Scientist: The target is a bacterial Imm33-like domain-containing protein: MNTVTAQIALCQQYGAAYVPSNEQLKVGLSRSVAEGVRPIHGVRYAPEADTTGWYIWAGEFSLADDFFQPVHLAHLTAWAPQVQPYLGLGPGWRFILDPEEDYVDVWFDDSLGVLT

The starting binder is an antibody Fv: VH: QVQLVESGGGVVRPGRSLRLSCAASGFRISYHYTNWVRQAPGKGLEWVAYISMTRKEIYYRDSVKGRFTISRDDSKNTLYLQMNSLRTEDTAVYYCARNDVFLPPTGKASIVITVWGLGTTVTVSS VL: DIVMTQSPLSLSVTPGEPASISCRSSQSVLDKKGLNFLDWYLQKPGHSPQLLIYLASIRGSGVPDRFSGSGSGTEYTLKISRVEAEDVGVYYCMQVYEFPLTFGQGTKLEIK

Co-folded model of the target and the binder:
Amino acid sequence: MNTVTAQIALCQQYGAAYVPSNEQLKVGLSRSVAEGVRPIHGVRYAPEADTTGWYIWAGEFSLADDFFQPVHLAHLTAWAPQVQPYLGLGPGWRFILDPEEDYVDVWFDDSLGVLT
Amino acid sequence: QVQLVESGGGVVRPGRSLRLSCAASGFRISYHYTNWVRQAPGKGLEWVAYISMTRKEIYYRDSVKGRFTISRDDSKNTLYLQMNSLRTEDTAVYYCARNDVFLPPTGKASIVITVWGLGTTVTVSS
Amino acid sequence: DIVMTQSPLSLSVTPGEPASISCRSSQSVLDKKGLNFLDWYLQKPGHSPQLLIYLASIRGSGVPDRFSGSGSGTEYTLKISRVEAEDVGVYYCMQVYEFPLTFGQGTKLEIK
């Protein structure tokens, strides 16, 4: 199953519009994702010119200014391919994933996705 | 459906102990930050204790330090508050609460209570 | 400890009229990145508290747009543009800047 087909199917499962994430754009990523820490959390804000709007971290969250590093989307999917199907969820969507525990939690938060 | 349900409240004499439980459903409690908050009869809200996702950060209000212990059993998806040496001023409805992380567009985050339990009543009286 | 002081402690409002509640902190809850670590909660009669506003000005999920928050540093305000019957309850501000976390004493809103 190709990436776009899987993303559209997942969006349909949650009743979400499909909003693709351009692989050339950036995500905010914690180092713990690359280190293999679990669970993986994701939150999508409205995209800006060079970003997908995704912020992705693993394990304990930190308030440190350098907790999130800007990286291209392709790096995220190389380190944590399990998040790939969820990256078509639009602004306002959140998830928590732990594949080794067969855990998936996906929900919408209307305080996140709309800048009107 | 996300829900927190407290239990274990009751009427006890001063100096006795109670253990409160908070059963989480619809989410895995070990993936979130949790608190206990209490409300004395006719009074406002008062924060009691906090435990981080990894249990590495645990905080208590000063008036309960050394008497109360917050803990979590991840296999039962349950938060606990062990209350020892209870005093009449501990009389309250006790809520468990889940925090979520919020990431405003500036890239700085806040930890915000988004889910509250139903509450369980503790009465400490002679 | 950061002391949170609300004013007024009680408020009686005709339906459809605006309401305003202030919250003052004994020290700044504004961080060096410009974020105000101040949340607002509503506790309706007989219910658990529910989130209204976080980071001083962002409405929580599902919160109607008649609620708004503002302020910075030590002074914060919650406004209801048009009070409805369902808005009855006790409003609390809460600082989440540092432990111990602290609430204001609450503002009871009633309908005339």
């Amino acid at each position: 199953m190709n990436t776009v087909t899987a993303q559209i199917a997942l969006c349909q499962q949650y009743g979400a519009a499909y909003v693709p994430s351009n692989e050339q754009l950036k995500v905010g990523l914690s180092r713990s994702v690359a280190e293999g820490v679990r669970p993986i959390h994701g939150v999508r804000y409205a995209p800006e010119a060079d970003t997908t709007g995704w912020y992705i971290w693993a394990g304990e969250f930190s308030l440190a200014d350098d907790f999130f590093q800007p990286v291209h989307l392709a790096h995220l999917t190389a380190w944590a391919p399990q998040v790939q199907p969820y990256l078509g969820l639009g602004p306002g969507w959140r998830f928590i994933l732990d594949p080794e525990e067969d855990y998936v939690d996906v929900w919408f938060d209307d305080s996140l996705g709309v800048l009107t | 459906q996300v829900q927190l349900v407290e239990s274990g409240g009751g009427v006890v004499r001063p100096g006795r102990s109670l253990r409160l439980s908070c059963a989480a459903s619809g989410f895995r409690i070990s993936y979130h930050y949790t608190n206990w908050v209490r409300q004395a009869p006719g009074k406002g809200l008062e924060w009691v204790a906090y435990i981080s996702m990894t249990r590495k950060e645990i905080y208590y209000r000063d008036s309960v330090k050394g008497r109360f212990t917050i803990s979590r059993d991840d296999s039962k998806n349950t938060l606990y508050l062990q209350m020892n040496s209870l005093r009449t001023e501990d009389t309250a409805v006790y809520y468990c609460a889940r925090n979520d992380v919020f990431l405003p567009p500036t890239g700085k985050a806040s930890i915000v209570i988004t889910v509250w339990g139903l509450g369980t009543t503790v009465t400490v009286s002679s | 400890d950061i002391v949170m002081t609300q004013s007024p402690l009680s408020l009686s409002v005709t339906p459809g009229e605006p309401a305003s509640i202030s919250c003052r902190s004994s020290q700044s809850v504004l961080d060096k990145k410009g974020l105000n670590f101040l949340d607002w909660y509503l506790q309706k009669p007989g219910h658990s508290p529910q989130l209204l506003i976080y980071l001083a000005s962002i409405r929580g999920s599902g919160v109607p747009d008649r609620f708004s928050g503002s302020g910075s540093g030590t002074e914060y305000t919650l406004k209801i543009s048009r009070v409805e019957a369902e808005d009855v309850g006790v409003y609390y501000c809460m600082q989440v800047y540092e432990f111990p976390l602290t609430f204001g004493q609450g503002t009871k809103l009633e309908i005339k």

How does it sit?

Colleague: Every structure and binding effect here is a computational prediction, not a measurement. Numbering is sequential along each chain; binder residues carry VH or VL, and the rest are the target's.

CDR-H3 lays VH V101 and VH L103 on an aromatic patch formed by Y45, Y55, W57, F61 and F68. In CDR-H1, VH Y31 rests against P39, I96, D98 and Y103. CDR-H2 meets E60, while VL reaches D65, D110 and S111. This is our first template, the best design so far, on which each round builds.

Scientist: What does VH Y31->V do?

Colleague: Predicted affinity decreases sharply. The tyrosine covers its four target neighbours and hydrogen-bonds to D98. Valine lacks both the reach and the hydroxyl, a plausible cause, though the variant cannot be placed reliably enough to read its contacts.

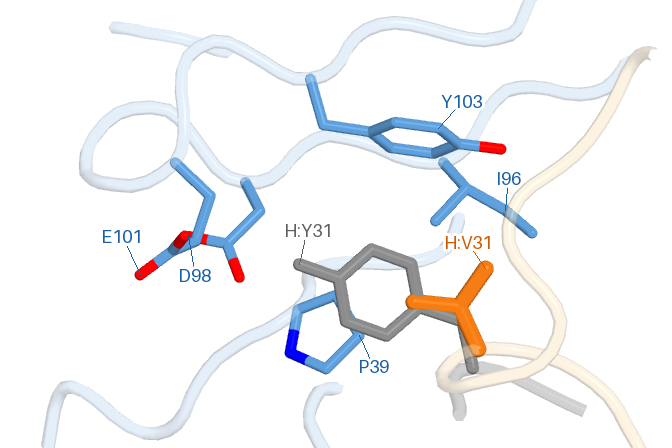
VH Y31->V near P39, I96, D98 and Y103, with the old side chain gray, the new one orange and target residues blue. These views use one predicted model apiece and draw its polar contacts as dashes; the discussion ignores those that don't recur across predictions.

Scientist: And VH R28->K + VH L103->V?

Colleague: Predicted binding is about the same, so the template stays. In CDR-H1, lysine keeps the salt bridge to E101 and the packing against Y103, but loses a backbone hydrogen bond to the latter. Valine touches the same aromatics as leucine.

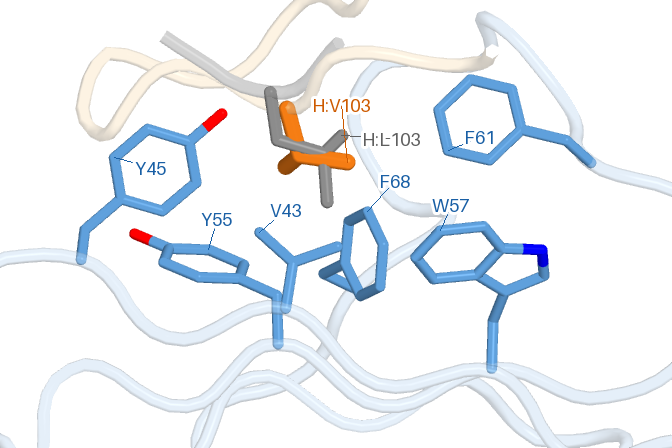
VH L103->V among Y45, Y55, W57, F61 and F68.

Scientist: What about VH T54->D, in CDR-H2?

Colleague: It is predicted to improve binding and enters the template. The contacts don't explain why. The backbone hydrogen bond to E60 survives, but those from the threonine side chain and VH S52 go, and two negative charges now sit close together. VH M53 also shifts from G59 to H41.

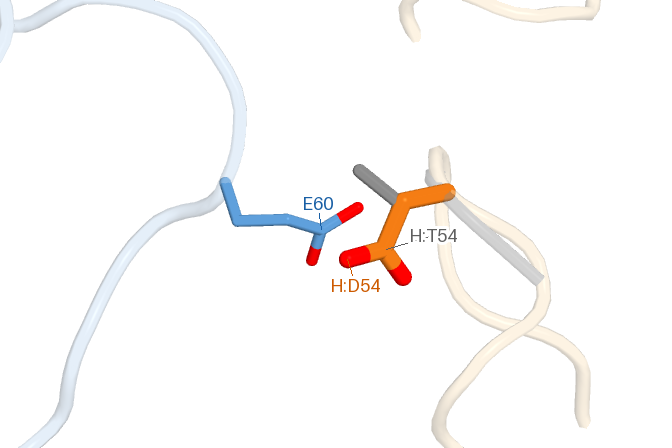
VH T54->D beside E60.

Scientist: How does VH A109->G fare?

Colleague: Predicted affinity increases, and the edit is kept. Alanine rests on F61, whereas glycine only grazes F61 and L63, and VH L103 loses W57. Since packing is reduced, the benefit may come from backbone freedom in CDR-H3.

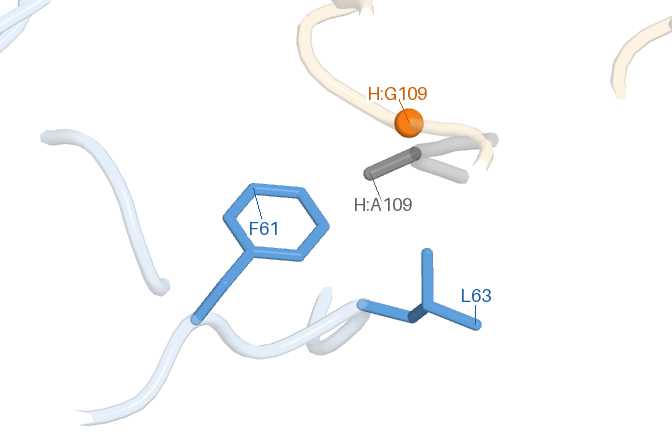
VH A109->G beside F61 and L63.

Scientist: And VH L103->V by itself?

Colleague: That is predicted to impair binding, so leucine stays. Both residues touch Y45, Y55, F61 and F68 and make a backbone hydrogen bond to Y45. The shorter valine may fill the patch less snugly in this template, but the contacts show no clear cause.

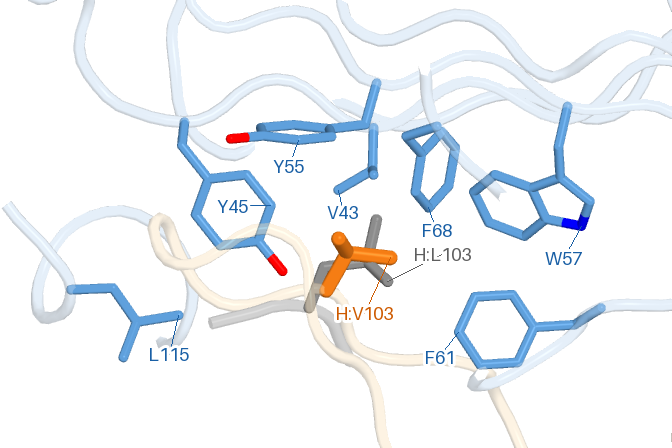
VH L103->V facing Y45, Y55, F61 and F68.

Scientist: Next door, VH P104->V?

Colleague: Predicted affinity holds steady, and the template is unchanged. Proline skims L115 and valine skims Y45, so neither seems to contribute much directly. VH G107 gains a backbone hydrogen bond to Y55 without evident benefit.

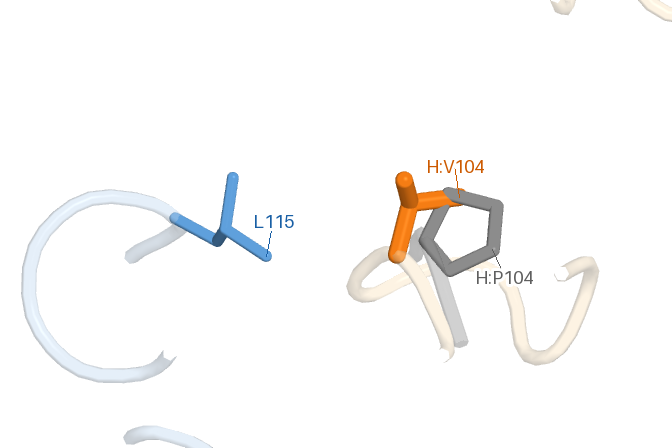
VH P104->V near L115.

Scientist: What happens with VH L103->F?

Colleague: Predicted affinity decreases, and the edit is dropped. Phenylalanine keeps leucine's partners and adds W57, so touching more is not enough. Perhaps the rigid ring fits awkwardly among the target's own rings.

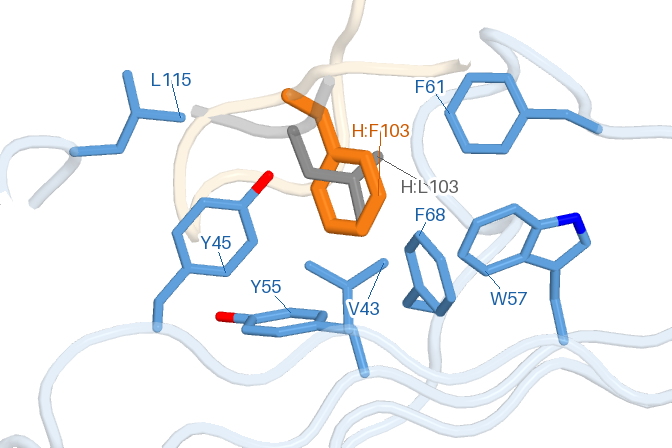
VH L103->F among Y45, Y55, W57, F61 and F68.

Scientist: And VH F102->K + VH P104->V?

Colleague: The pair is predicted to improve binding, and both join the template. Phenylalanine leans on L112; lysine instead forms a salt bridge with D109 and a hydrogen bond to S111, despite the positive R94 nearby. VH L103 also regains W57. The valine alone changed little on the same template, which points to the lysine, possibly helped by its partner edit.

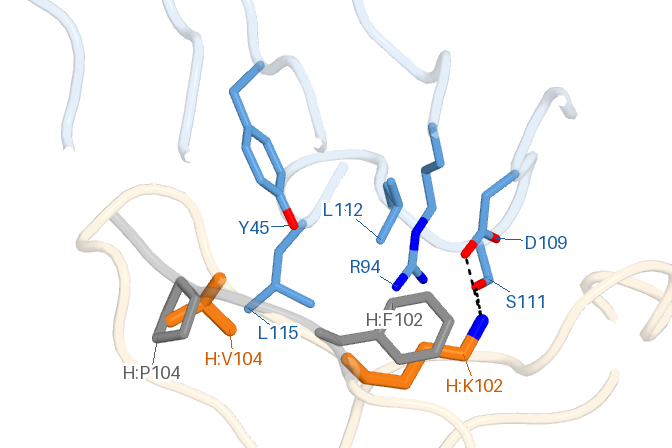
VH F102->K + VH P104->V with Y45, R94, D109, S111 and L112.

Scientist: What does VL S61->N do in CDR-L2?

Colleague: It makes little difference to predicted binding, so serine remains. Asparagine keeps the hydrogen bond to D110 and adds one to D109. That extra bond may merely replace one with water.

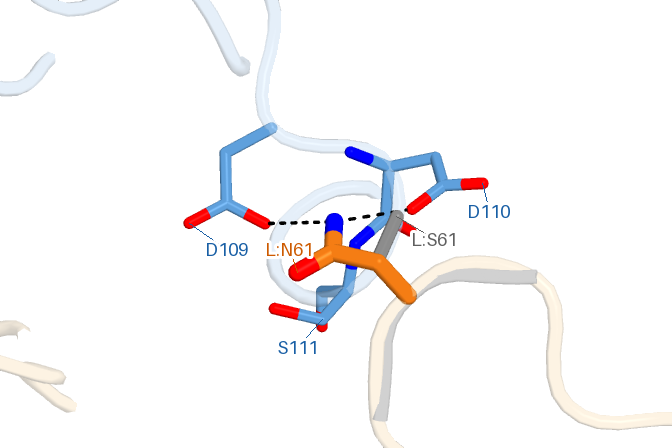
VL S61->N near D109, D110 and S111.

Scientist: How about VH Y31->K?

Colleague: Predicted affinity decreases, so the template keeps tyrosine. Lysine touches the same neighbours and forms salt bridges with D98 and E101, but the bridges from VH R28 to E101 and VH K108 to D65 disappear. Together with the valine result, this suggests the site prefers a broad ring with a polar tip.

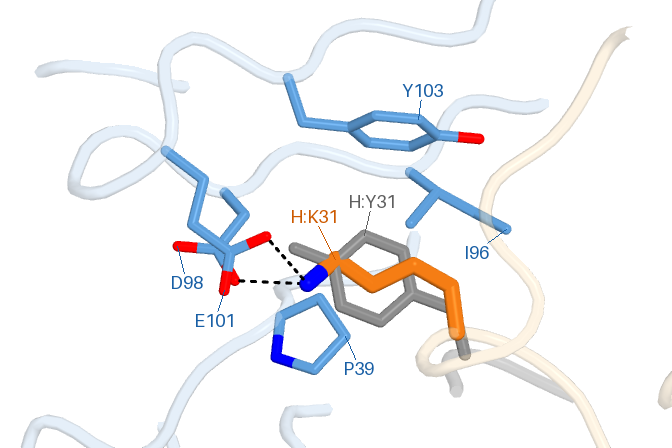
VH Y31->K with P39, I96, D98, E101 and Y103.

Scientist: And VH L103->V + VL K33->N?

Colleague: Together they are predicted to improve binding, and both are carried forward. Valine keeps V43, Y55, W57, F61 and the backbone bond to Y45, but no longer packs against Y45 or F68. In CDR-L1, asparagine gives up lysine's salt bridge to D65, while VH K108 gains packing and a hydrogen bond at L63. Valine alone was unfavourable earlier, so either the VL edit or the changed template may matter; this round cannot separate them.

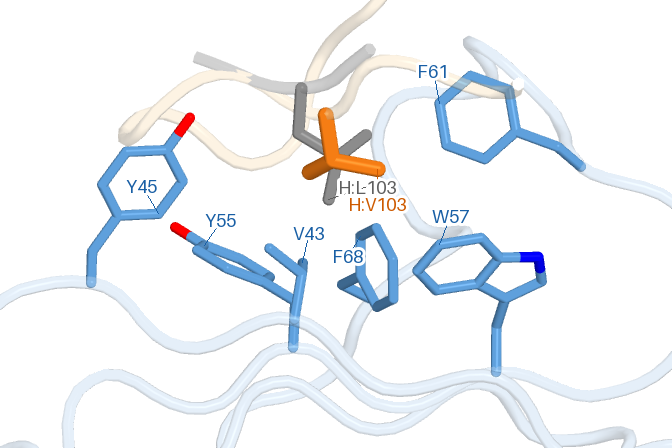
VH L103->V against V43, Y55, W57 and F61.

Scientist: What comes of VH Y33->N + VH G109->R?

Colleague: A large decrease in predicted affinity, and neither is kept. In CDR-H1, asparagine still hydrogen-bonds to E60 but loses tyrosine's packing there and its bond to the F61 backbone. Arginine presses on F61 and L63, which glycine hardly reaches, and VH M53 and VH D54 lose their backbone bonds to E60. Either edit could be unsettling the hold on this target loop.

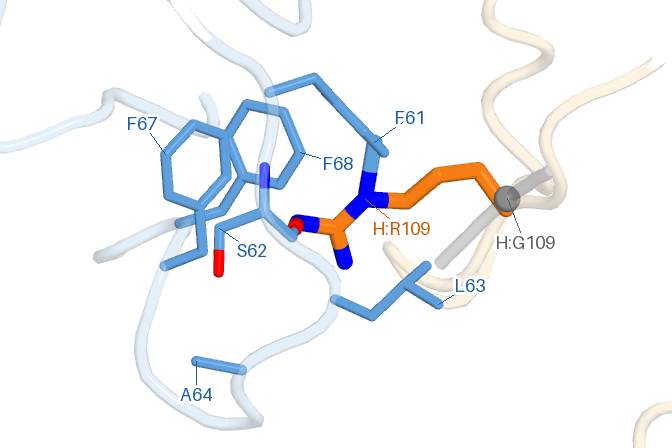
VH G109->R beside F61, L63 and neighbouring target residues.

Scientist: And VH S52->E?

Colleague: Predicted binding stays level, so the template stands. Serine scarcely reaches E60, while glutamate lies against it. The added packing and the charge repulsion may cancel.

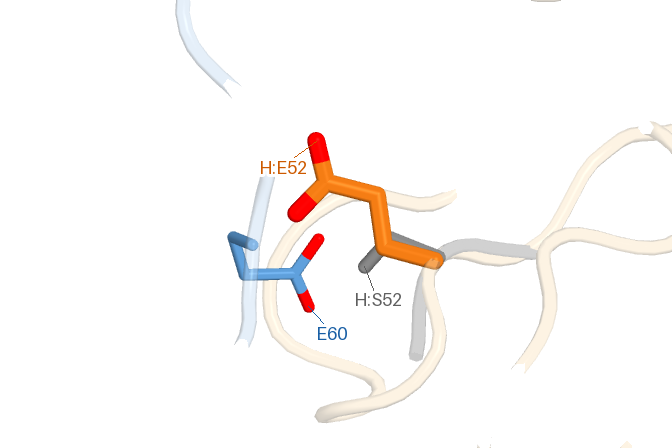
VH S52->E beside E60.

Scientist: What about VH V103->Q + VH P105->T?

Colleague: They are predicted to impair binding severely and are discarded. Glutamine keeps the backbone bond to Y45 but leaves valine's hydrophobic partners for G113. Threonine touches Y45 and Y55 without proline's backbone bond to Y55, and VH D100 loses its salt bridge to R94. A polar side chain probably suits the aromatic patch poorly, though neither edit is tested alone.

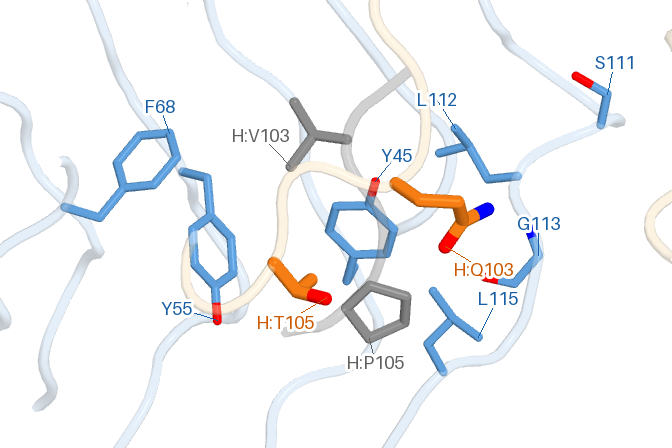
VH V103->Q + VH P105->T near Y45, Y55, F68 and G113.

Scientist: And VH S52->M + VH P105->K?

Colleague: There is no appreciable change in predicted affinity, and neither is adopted. Methionine adds packing against E60. Lysine preserves proline's contact with Y45 and backbone bond to Y55, and adds a salt bridge to E48. The cost of ordering two flexible side chains may offset those gains.

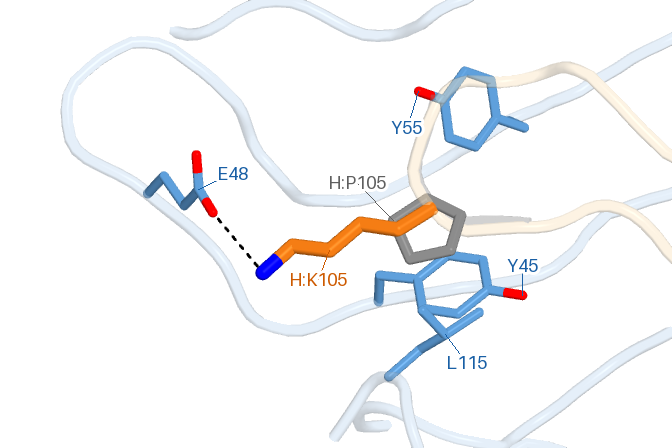
VH P105->K with Y45, E48 and Y55.

Scientist: Which design is best overall?

Colleague: The template carrying VH T54->D + VH F102->K + VH L103->V + VH P104->V + VH A109->G + VL K33->N. It is predicted to bind far better than the start, with a confidently modelled interface.

Its sequence is: VH: QVQLVESGGGVVRPGRSLRLSCAASGFRISYHYTNWVRQAPGKGLEWVAYISMDRKEIYYRDSVKGRFTISRDDSKNTLYLQMNSLRTEDTAVYYCARNDVKVVPTGKGSIVITVWGLGTTVTVSS VL: DIVMTQSPLSLSVTPGEPASISCRSSQSVLDKNGLNFLDWYLQKPGHSPQLLIYLASIRGSGVPDRFSGSGSGTEYTLKISRVEAEDVGVYYCMQVYEFPLTFGQGTKLEIK

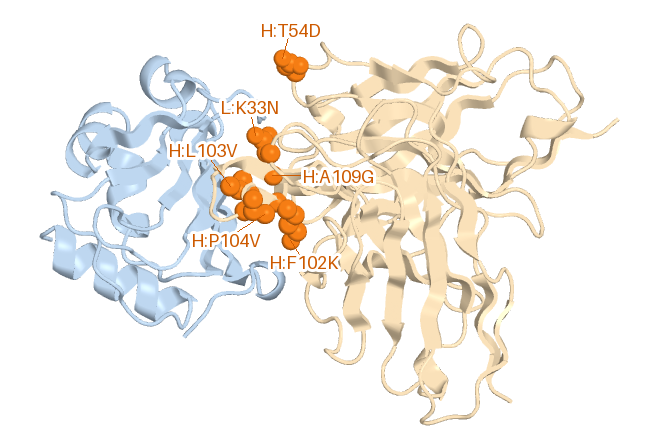
The final complex, with the target pale blue, the binder pale orange and side chains that differ from the start as orange spheres.

Scientist: So what does this target want from a binder?

Colleague: The predictions favor aliphatic side chains at VH 101 and VH 103 on the aromatic patch, with CDR-H3 backbone bonds to Y45, Y55 and R94. Whether leucine or valine suits VH 103 seems to depend on context. They also favor tyrosine at VH 31, lysine at VH 102 facing D109 and S111, glycine at VH 109 and, for unclear reasons, aspartate at VH 54. Extra contacts from VH 52 or VL 61 bring little.

They disfavor valine or lysine at VH 31 and phenylalanine at VH 103. On the evidence of paired edits only, they also warn against losing the VH Y33 ring while enlarging VH 109, and against making VH 103 polar while replacing VH P105.